A minibinder for the helical face of an MpsC domain

The binder covers a mostly helical surface on the Na+-translocating membrane potential-generating system MpsC domain-containing protein of Candidatus Epulonipiscium sp. Aromatic and aliphatic side chains lie exposed there, bordered by charged residues and loops. The structures and the direction of each binding change are computed, and no measurement has confirmed them.

Target sequence: MKQNKEKLSKIIDEILTYLFSIGATDISVRVQEKEKEFIVHIQSDFALGHEKKIKQMSKFLNVPRQRDMEEYYWNLTGTSHVGKELFVVGIMIDRVEISTEGQQLEIYLYRQK

Starting binder, 80 residues: SEEEIIRILREEAGLNDIEVRLALLMLKHRAEILDDPEEFRISVSEFFSGPNGIFSDRFAKNSNSAEIVAELVEKVKELQ

Modelled complex:
């Protein structure tokens, strides 16, 4: 559906906002549309001292998807919100995988159509 | 009790039914993942009253917003 791509764009925007808040200076984003899902791959640096915030990001995003709350949130925030709570992103995605090596992080986000 | 948290959210914070569900899920999830009580309190305050909070416009009109946040934090701790 057309709304899925718009929602995905807002999800990515909120992730980027968070990454900038932890000192990211070089971010790459790759979006793949598969038959039944979208896969978003993000690679980024982050500033020293933000390791706790990366753990928090993983925990906040790792909440069960809530389709009815997603629709409410979208109608409430879809045109005016940037940089919203990661918890809200978490209820809009099916799975997240986050890993770090040195000052680099890698994120995979999965959202079923 | 969860019922008291729902009452605070609905009656004192002025949230509708789905907003109450969203806030309750957030409160319980944050309580599970944030072990430091001060971190939890700050996180809840930012969610409701922070510049990026999804309820901040409504919550800013409530003169008791700080008291409501403090009461919610206390009641969520009692669930644990």
């Amino acid at each position: 559906m057309k709304q899925n791509k718009e929602k995905l764009s807002k999800i990515i925007d909120e992730i980027l906002t968070y990454l900038f808040s932890i000192g990211a200076t070089d971010i790459s984003v790759r979006v793949q549309e598969k038959e039944k899902e979208f896969i978003v791959h993000i690679q980024s640096d982050f500033a020293l001292g933000h390791e706790k915030k990366i753990k928090q990001m993983s925990k906040f995003l790792n909440v069960p998807r809530q389709r009815d709350m997603e629709e409410y949130y979208w109608n409430l925030t879809g045109t005016s919100h940037v940089g919203k709570e990661l918890f809200v992103v978490g209820i809009m995605i099916d799975r997240v995988e986050i890993s770090t090596e040195g000052q680099q992080l890698e994120i995979y986000l999965y959202r079923q159509k | 009790s969860e019922e008291e948290i729902i009452r605070i959210l609905r009656e004192e914070a002025g949230l509708n039914d789905i907003e109450v569900r969203l806030a309750l899920l957030m409160l319980k999830h944050r309580a599970e993942i944030l072990d430091d009580p001060e971190e939890f309190r700050i996180s809840v305050s930012e969610f409701f009253s922070g510049p990026n909070g999804i309820f901040s416009d409504r919550f800013a009109k409530n003169s008791n917003s700080a008291e409501i946040v403090a009461e919610l934090v206390e009641k969520v701790k009692e669930l644990q």

The binder's second helix lies across target residues Phe60, Met69, Tyr72 and Phe87, with its third helix and nearby loops at the margins. Each mutant is built from and compared with the reference, the best design so far. All mutations are in the binder, and three-letter names denote target residues unless marked as the binder's.

1. We begin with glutamate 39 to glutamine and phenylalanine 47 to lysine. The glutamate pairs with Lys52 and hydrogen bonds to Gln56, and the phenylalanine rests against Glu85. Computed binding is essentially unchanged. The glutamine finds no lasting partner while the lysine pairs with Glu85, so one salt bridge may compensate for the other.

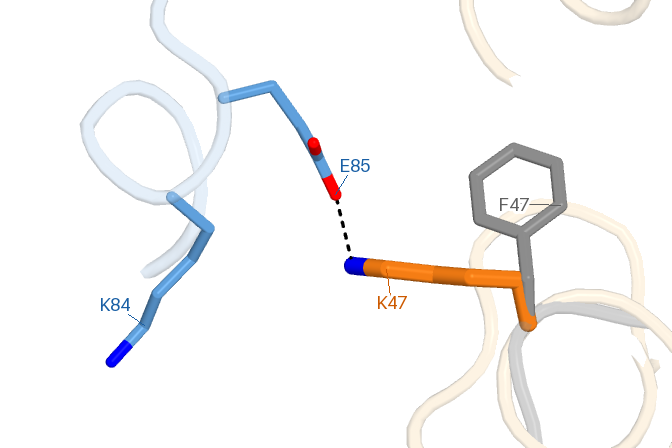
Phenylalanine 47 to lysine near Lys84 and Glu85, with the old binder laid onto the new pose, the old side chain gray, the new one orange and target residues blue. These views use one predicted model apiece and draw its polar contacts as dashes; the discussion ignores those that don't recur across predictions.

2. Glutamate 19 to methionine replaces a hydrogen bond partner of Tyr72, leucine 22 to glutamate alters a contact with Met69 and Phe87, and serine 43 to arginine changes a residue that grazes Phe60. The mutant is predicted to bind far more weakly, and the model cannot place it reliably. The cost of burying a charge at 22 is a plausible cause.

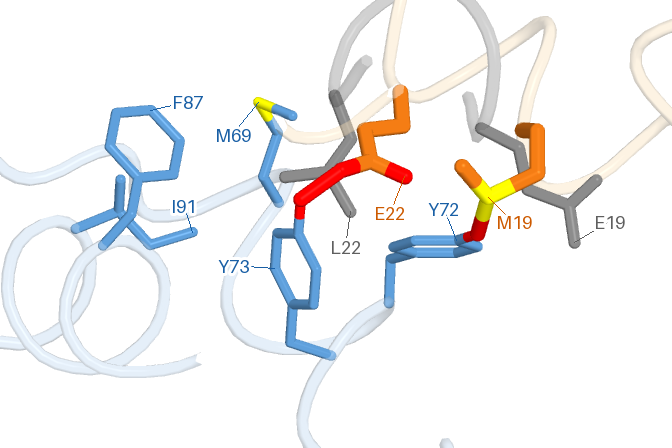
Leucine 22 to glutamate and glutamate 19 to methionine, with Met69, Tyr72 and Phe87.

3. This mutant combines histidine 29 to asparagine, isoleucine 33 to valine and phenylalanine 55 to tryptophan. The histidine hydrogen bonds to the Lys59 backbone and touches Val63, the isoleucine meets Lys59 and Phe60, and the phenylalanine has no regular partner. Computed binding goes up sharply, making this the reference. The asparagine keeps the backbone bond and adds Phe87, the valine adds Gln56, and the tryptophan hydrogen bonds to Tyr72. Smaller side chains may seat the helix better, and the indole supplies a donor that phenylalanine lacks, but their shares cannot be separated.

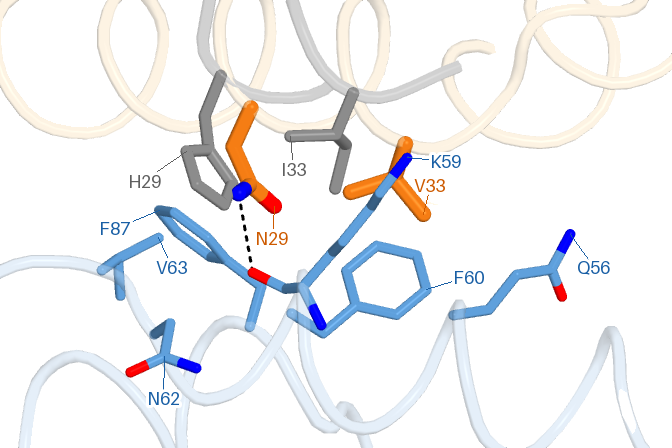
Histidine 29 to asparagine and isoleucine 33 to valine, with Gln56, Lys59, Phe60, Val63 and Phe87.

4. Next come leucine 22 to methionine, aspartate 35 to glutamate and asparagine 52 to serine. The leucine sits against Met69, Tyr72 and Phe87, the aspartate brushes Lys52, and the asparagine touches Lys84. The predicted effect is neutral, so the reference stays. Methionine reaches the same partners as leucine, which suggests that either hydrophobic chain will serve; the other new residues only skim the target.

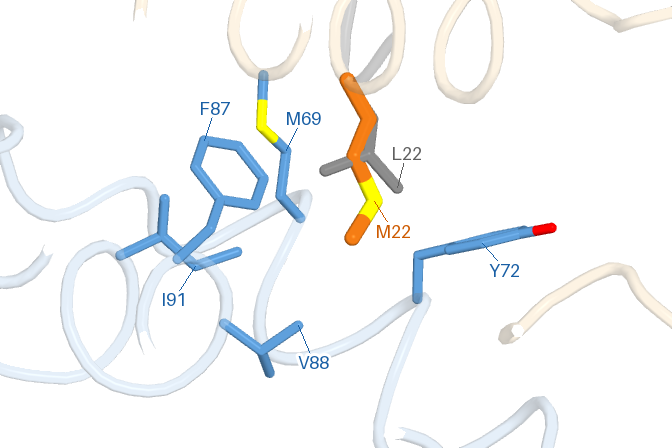
Leucine 22 to methionine, with Met69, Tyr72 and Phe87.

5. Leucine 22 to phenylalanine revisits that site, alongside arginine 30 to tyrosine and glutamate 46 to aspartate. The arginine forms a salt bridge with Glu85, and the glutamate has no lasting target contact. This is a better predicted binder, and all three mutations carry forward. The phenylalanine keeps leucine's partners and extends to Ile91. The tyrosine lies against Phe60 and Phe87 while hydrogen bonding to Glu85, and the aspartate stays clear. The rings probably cover the hydrophobic surface more fully.

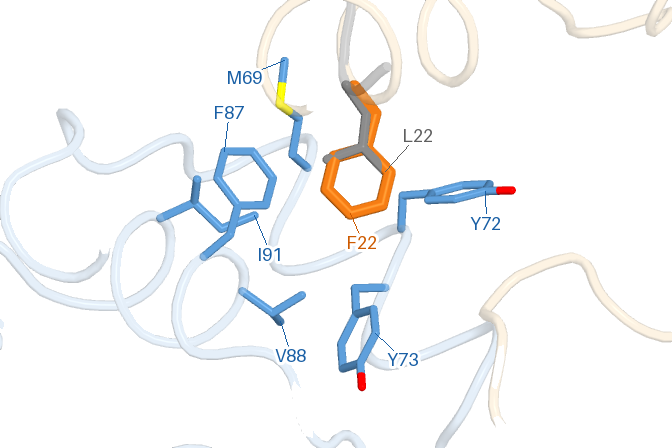
Leucine 22 to phenylalanine, with Met69, Tyr72, Phe87 and Ile91.

6. Phenylalanine 22 to leucine comes with leucine 25 to proline and methionine 26 to valine. All three old residues touch Phe87, and leucine 25 also meets Gln66 and Met69. By the model, the mutant is much less likely to bind. Position 22 loses Phe87 and Ile91, and the proline and valine touch only Phe87. Proline lacks a backbone amide hydrogen and may distort the main binding helix.

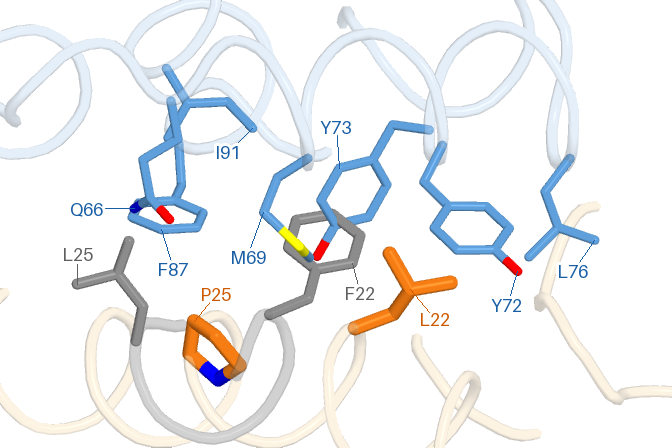
Phenylalanine 22 to leucine and leucine 25 to proline, with Gln66, Met69, Phe87 and Ile91.

7. Here the mutations are leucine 25 to tyrosine, valine 33 to alanine and phenylalanine 47 to aspartate. The leucine touches Gln66, Met69 and Phe87, the valine meets Gln56, Lys59 and Phe60, and the phenylalanine borders Glu85. Computed binding goes down steeply. The tyrosine shifts toward Val63 and Ile91, the alanine loses Lys59, and the aspartate puts a negative charge beside Glu85. Crowding and repulsion could both contribute.

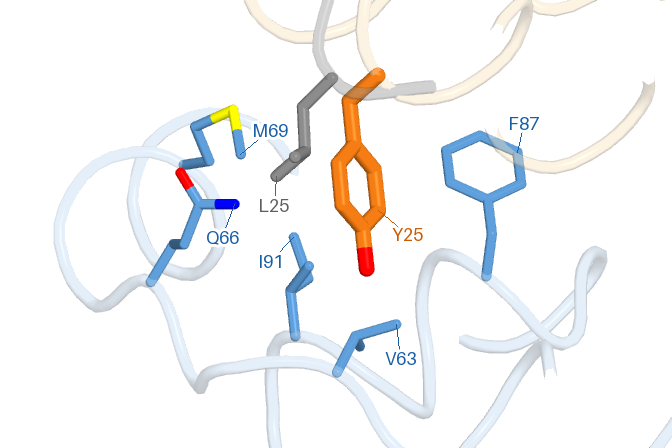
Leucine 25 to tyrosine, with Val63, Gln66, Met69, Phe87 and Ile91.

8. Phenylalanine 22 to tryptophan enlarges the ring among Met69, Tyr72, Phe87 and Ile91, while asparagine 29 to leucine replaces an amide beside Val63 and Phe87. The predicted effect is strongly negative. The new residues add Tyr73 and Phe60, respectively, but the binder's Tyr30, Leu34 and Phe47 each lose a contact. The extra bulk may displace these neighbors.

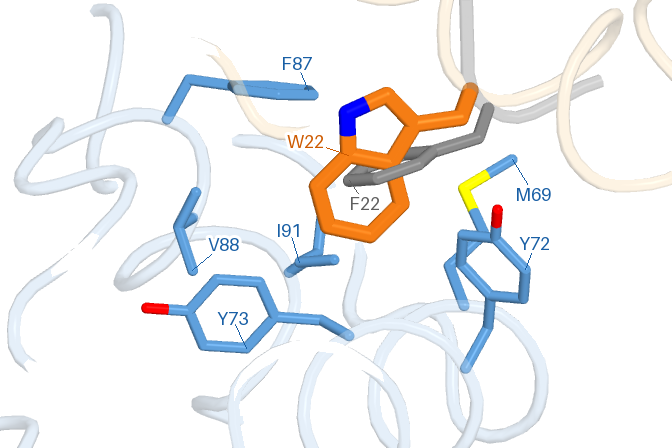
Phenylalanine 22 to tryptophan, with Met69, Tyr72, Tyr73, Phe87 and Ile91.

9. Alanine 13 to glycine, away from the interface, joins tyrosine 30 to serine and isoleucine 54 to valine. The tyrosine spans Phe60, Phe87 and Glu85, and the isoleucine touches Tyr73 and Leu76. The mutant is predicted to bind more weakly. Serine scarcely reaches Phe60 and valine keeps only Leu76, so lost packing is the likely explanation.

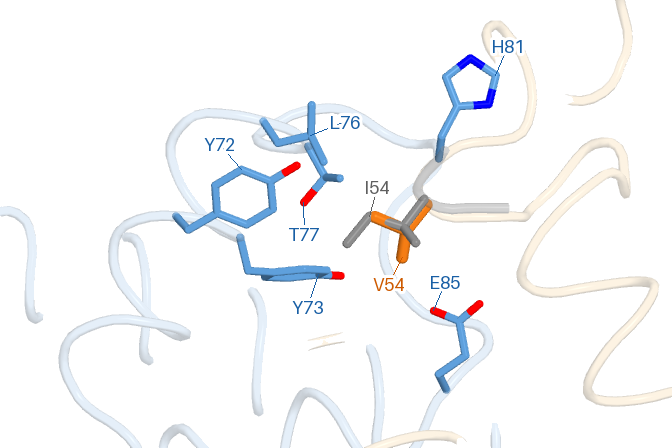
Isoleucine 54 to valine, with Tyr73 and Leu76.

10. Glutamate 19 to leucine, methionine 26 to glutamate and leucine 34 to asparagine change partners of Tyr72, Phe87 and Phe60, respectively. The result is a much poorer predicted binder, with no dependable docked arrangement. Leucine cannot make the side-chain hydrogen bond to Tyr72, and polar groups presumably suit the two target phenylalanines poorly.

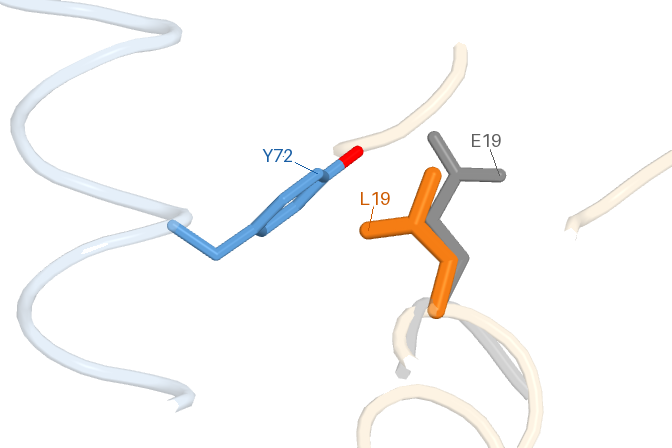
Glutamate 19 to leucine beside Tyr72, with the mutant laid onto the earlier design's pose.

11. Leucine 25 to histidine and methionine 26 to phenylalanine alter neighbors of Phe87, while asparagine 52 to histidine changes a residue whose backbone hydrogen bonds to His81. Computed binding goes down. Histidine 25 trades Gln66 and Met69 for Ile91, the phenylalanine still meets Phe87, and histidine 52 loses the bond. As in mutant 7, a ring at 25 may shift the helix.

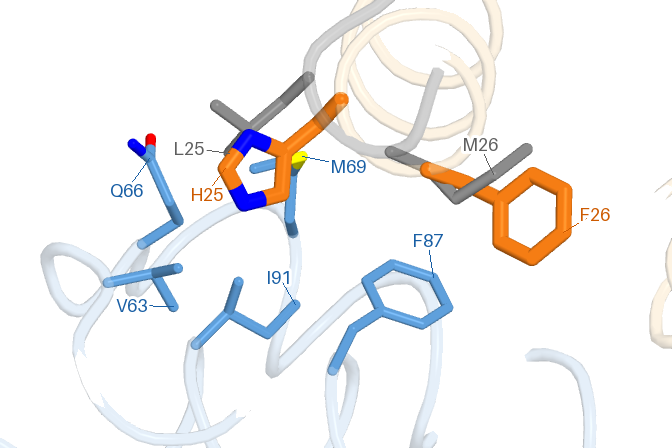
Leucine 25 to histidine and methionine 26 to phenylalanine, with Gln66, Met69, Phe87 and Ile91.

12. Asparagine 29 to isoleucine is paired with tyrosine 30 to glutamine. The asparagine touches Val63 and Phe87, and the tyrosine meets Phe60, Phe87 and Glu85. The model makes this mutant far less likely to bind. Isoleucine adds Phe60, but glutamine keeps only Phe60, and the binder's Trp55 loses its bond to Tyr72. Added hydrophobic contact at 29 apparently cannot offset these losses.

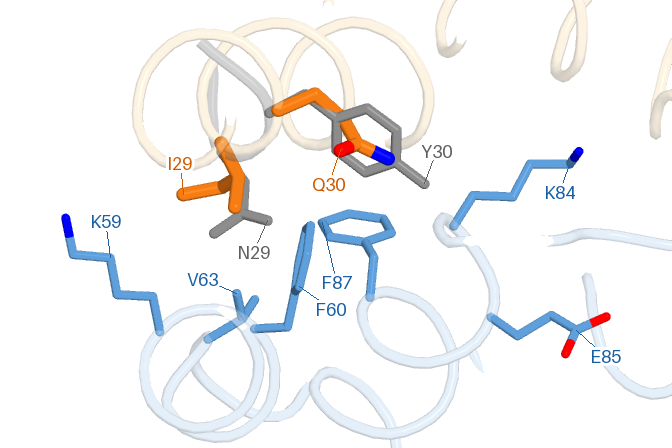
Asparagine 29 to isoleucine and tyrosine 30 to glutamine, with Phe60, Val63, Glu85 and Phe87.

13. The same residues, with the same partners, now undergo asparagine 29 to lysine and tyrosine 30 to glutamate. The predicted effect is negative, though less so than in mutant 12. The lysine hydrogen bonds to the Lys59 backbone, which may soften the loss, while the glutamate gives up Phe87 and Glu85.

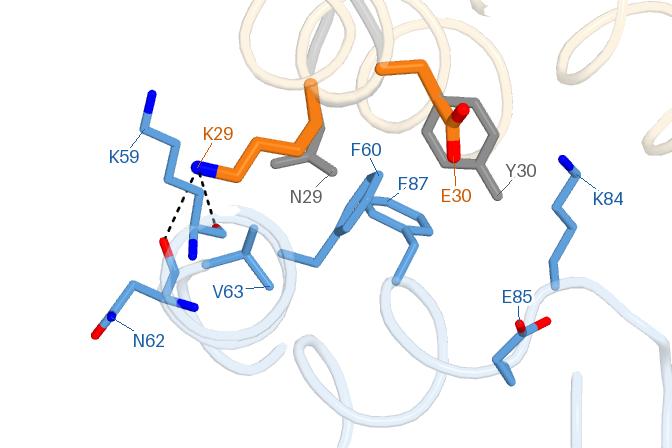
Asparagine 29 to lysine and tyrosine 30 to glutamate, with Lys59, Phe60, Glu85 and Phe87.

14. Leucine 34 to phenylalanine changes a loop residue against Phe60, and alanine 66 to arginine lies outside the interface. The mutant is predicted to bind more tightly and becomes the reference. The ring touches Gln56 as well as Phe60, the backbone of the binder's Glu32 bonds to Lys59, and the binder's Glu39 pairs with Lys52. The arginine stays off the target, so the ring is the likelier cause, although it is not tested alone.

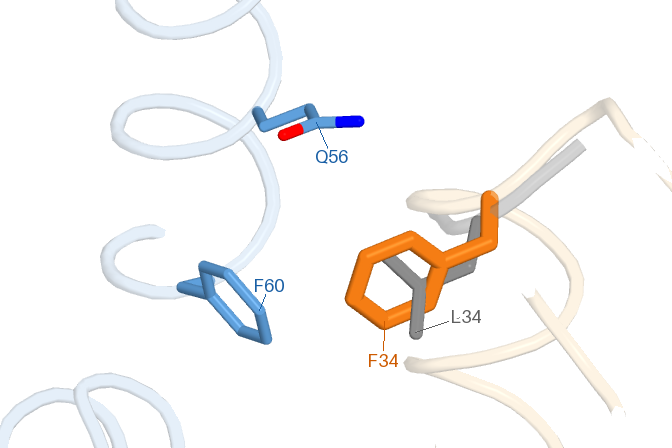
Leucine 34 to phenylalanine, with Gln56 and Phe60.

15. Valine 33 to isoleucine and phenylalanine 34 to tyrosine enlarge residues that both touch Gln56 and Phe60. This is a poorer predicted binder. Isoleucine keeps valine's partners, but tyrosine loses Gln56, suggesting little room here for an extra methyl or hydroxyl.

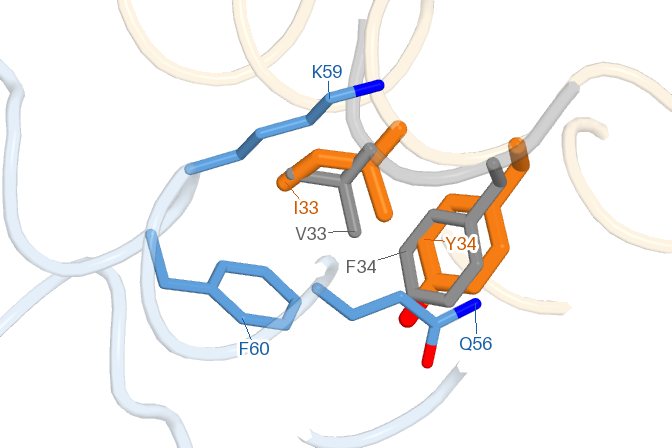
Valine 33 to isoleucine and phenylalanine 34 to tyrosine, with Gln56, Lys59 and Phe60.

16. Leucine 25 to alanine trims a side chain touching Val63, Gln66, Met69 and Phe87, and methionine 26 to valine shortens another against Phe87. Computed binding holds about level, and the reference stands. Alanine retains only Met69, while valine keeps Phe87. The thinner contacts would suggest a cost, so they do not explain this tolerance.

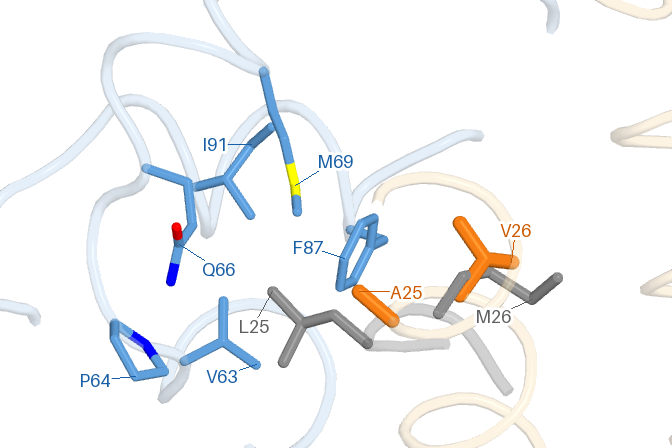
Leucine 25 to alanine and methionine 26 to valine, with Val63, Gln66, Met69 and Phe87.

17. Arginine 41 to lysine, serine 49 to alanine and asparagine 62 to histidine all replace residues without regular target contacts. Predicted binding hardly moves, and none is kept. The replacements also stay off the target, which probably accounts for the result.

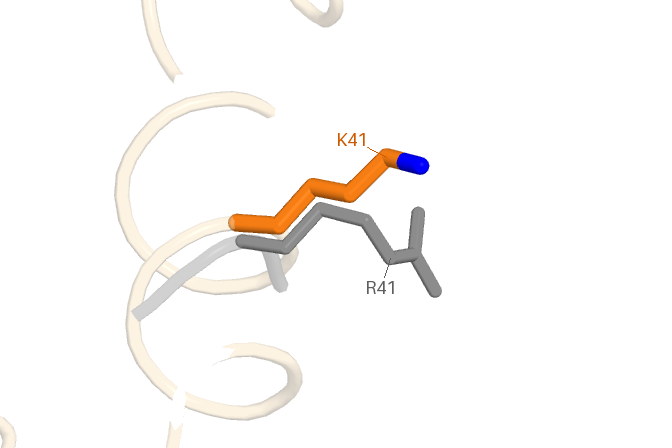
Arginine 41 to lysine, with no target residue near enough to draw.

18. This mutant carries arginine 21 to lysine, asparagine 29 to glycine and phenylalanine 47 to leucine. The arginine pairs with Asp68 and touches Met69, the asparagine bonds to the Lys59 backbone and meets Phe87, and the phenylalanine borders Glu85. It is predicted to bind much more weakly. Lysine and leucine preserve their contacts, but glycine loses the bond, and the binder's Trp55 releases Tyr72. Glycine, which also tends to destabilize helices, is the main suspect.

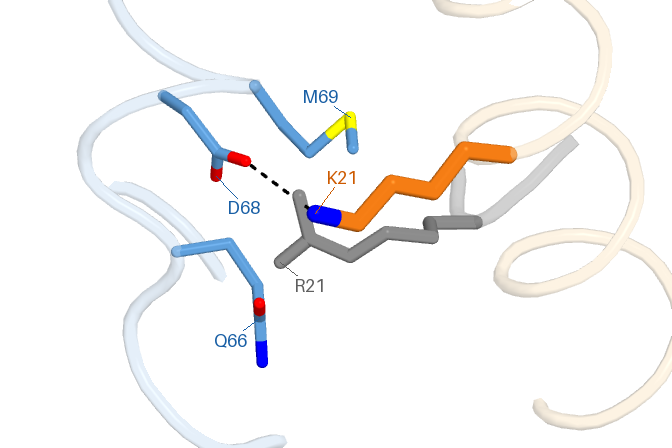
Arginine 21 to lysine, with Gln66, Asp68 and Met69.

19. Methionine 26 to valine accompanies tyrosine 30 to alanine and tryptophan 55 to phenylalanine. The methionine touches Phe87, the tyrosine spans Phe60, Phe87 and Glu85, and the tryptophan bonds to Tyr72. The predicted effect is large and negative. Alanine keeps only Phe87, and phenylalanine merely brushes Tyr73. Since valine 26 is tolerated in mutant 16, the lost tyrosine packing and the missing hydrogen bonds are the likelier causes.

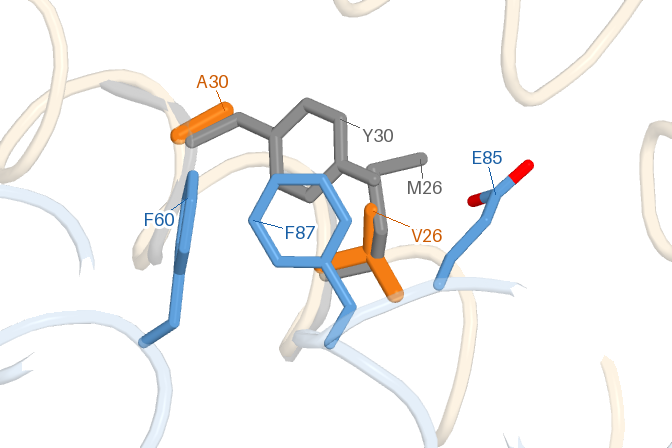
Tyrosine 30 to alanine and methionine 26 to valine, with Phe60, Glu85 and Phe87.

The best design is mutant 14, which also carries the mutations of mutants 3 and 5. It is a far better predicted binder than the start, and its interface is modelled with confidence.

Final binder: SEEEIIRILREEAGLNDIEVRFALLMLKNYAEVFDDPEEFRISVSDFFSGPNGIWSDRFAKNSNSREIVAELVEKVKELQ

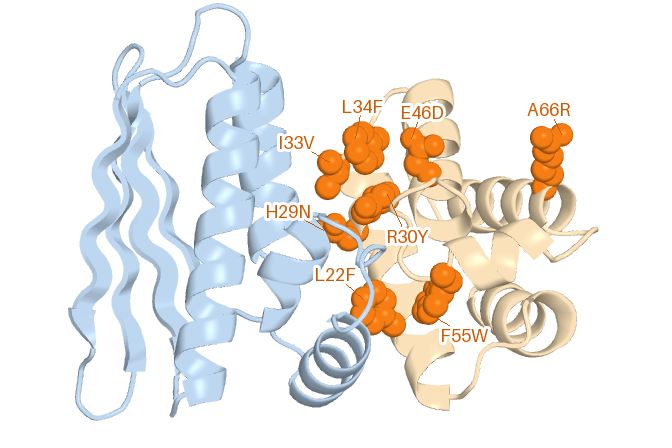
The final complex, with the target pale blue, the binder pale orange and side chains that differ from the start as orange spheres.

On this target, the predictions favor a helix that covers the hydrophobic surface with well-fitted rings: phenylalanine at binder position 22 against Met69, Phe87 and Ile91, tyrosine at 30 across Phe60 and Phe87 with a bond to Glu85, and phenylalanine at 34, just past the helix, against Gln56 and Phe60. Between them they favor compact residues, asparagine at 29 for the Lys59 backbone and valine at 33, while 25 and 26 accept smaller aliphatic side chains. At the rim, they favor keeping glutamate 19 and tryptophan 55 bonded to Tyr72, a positive charge at 21 for Asp68, and isoleucine 54 against Tyr73 and Leu76.

The predictions disfavor acidic residues at 22, 26 or 47, rings or proline at 25, glycine or branched hydrophobic residues at 29, and loss of the tyrosine at 30. Every mutant combines mutations, so each of these preferences remains an inference.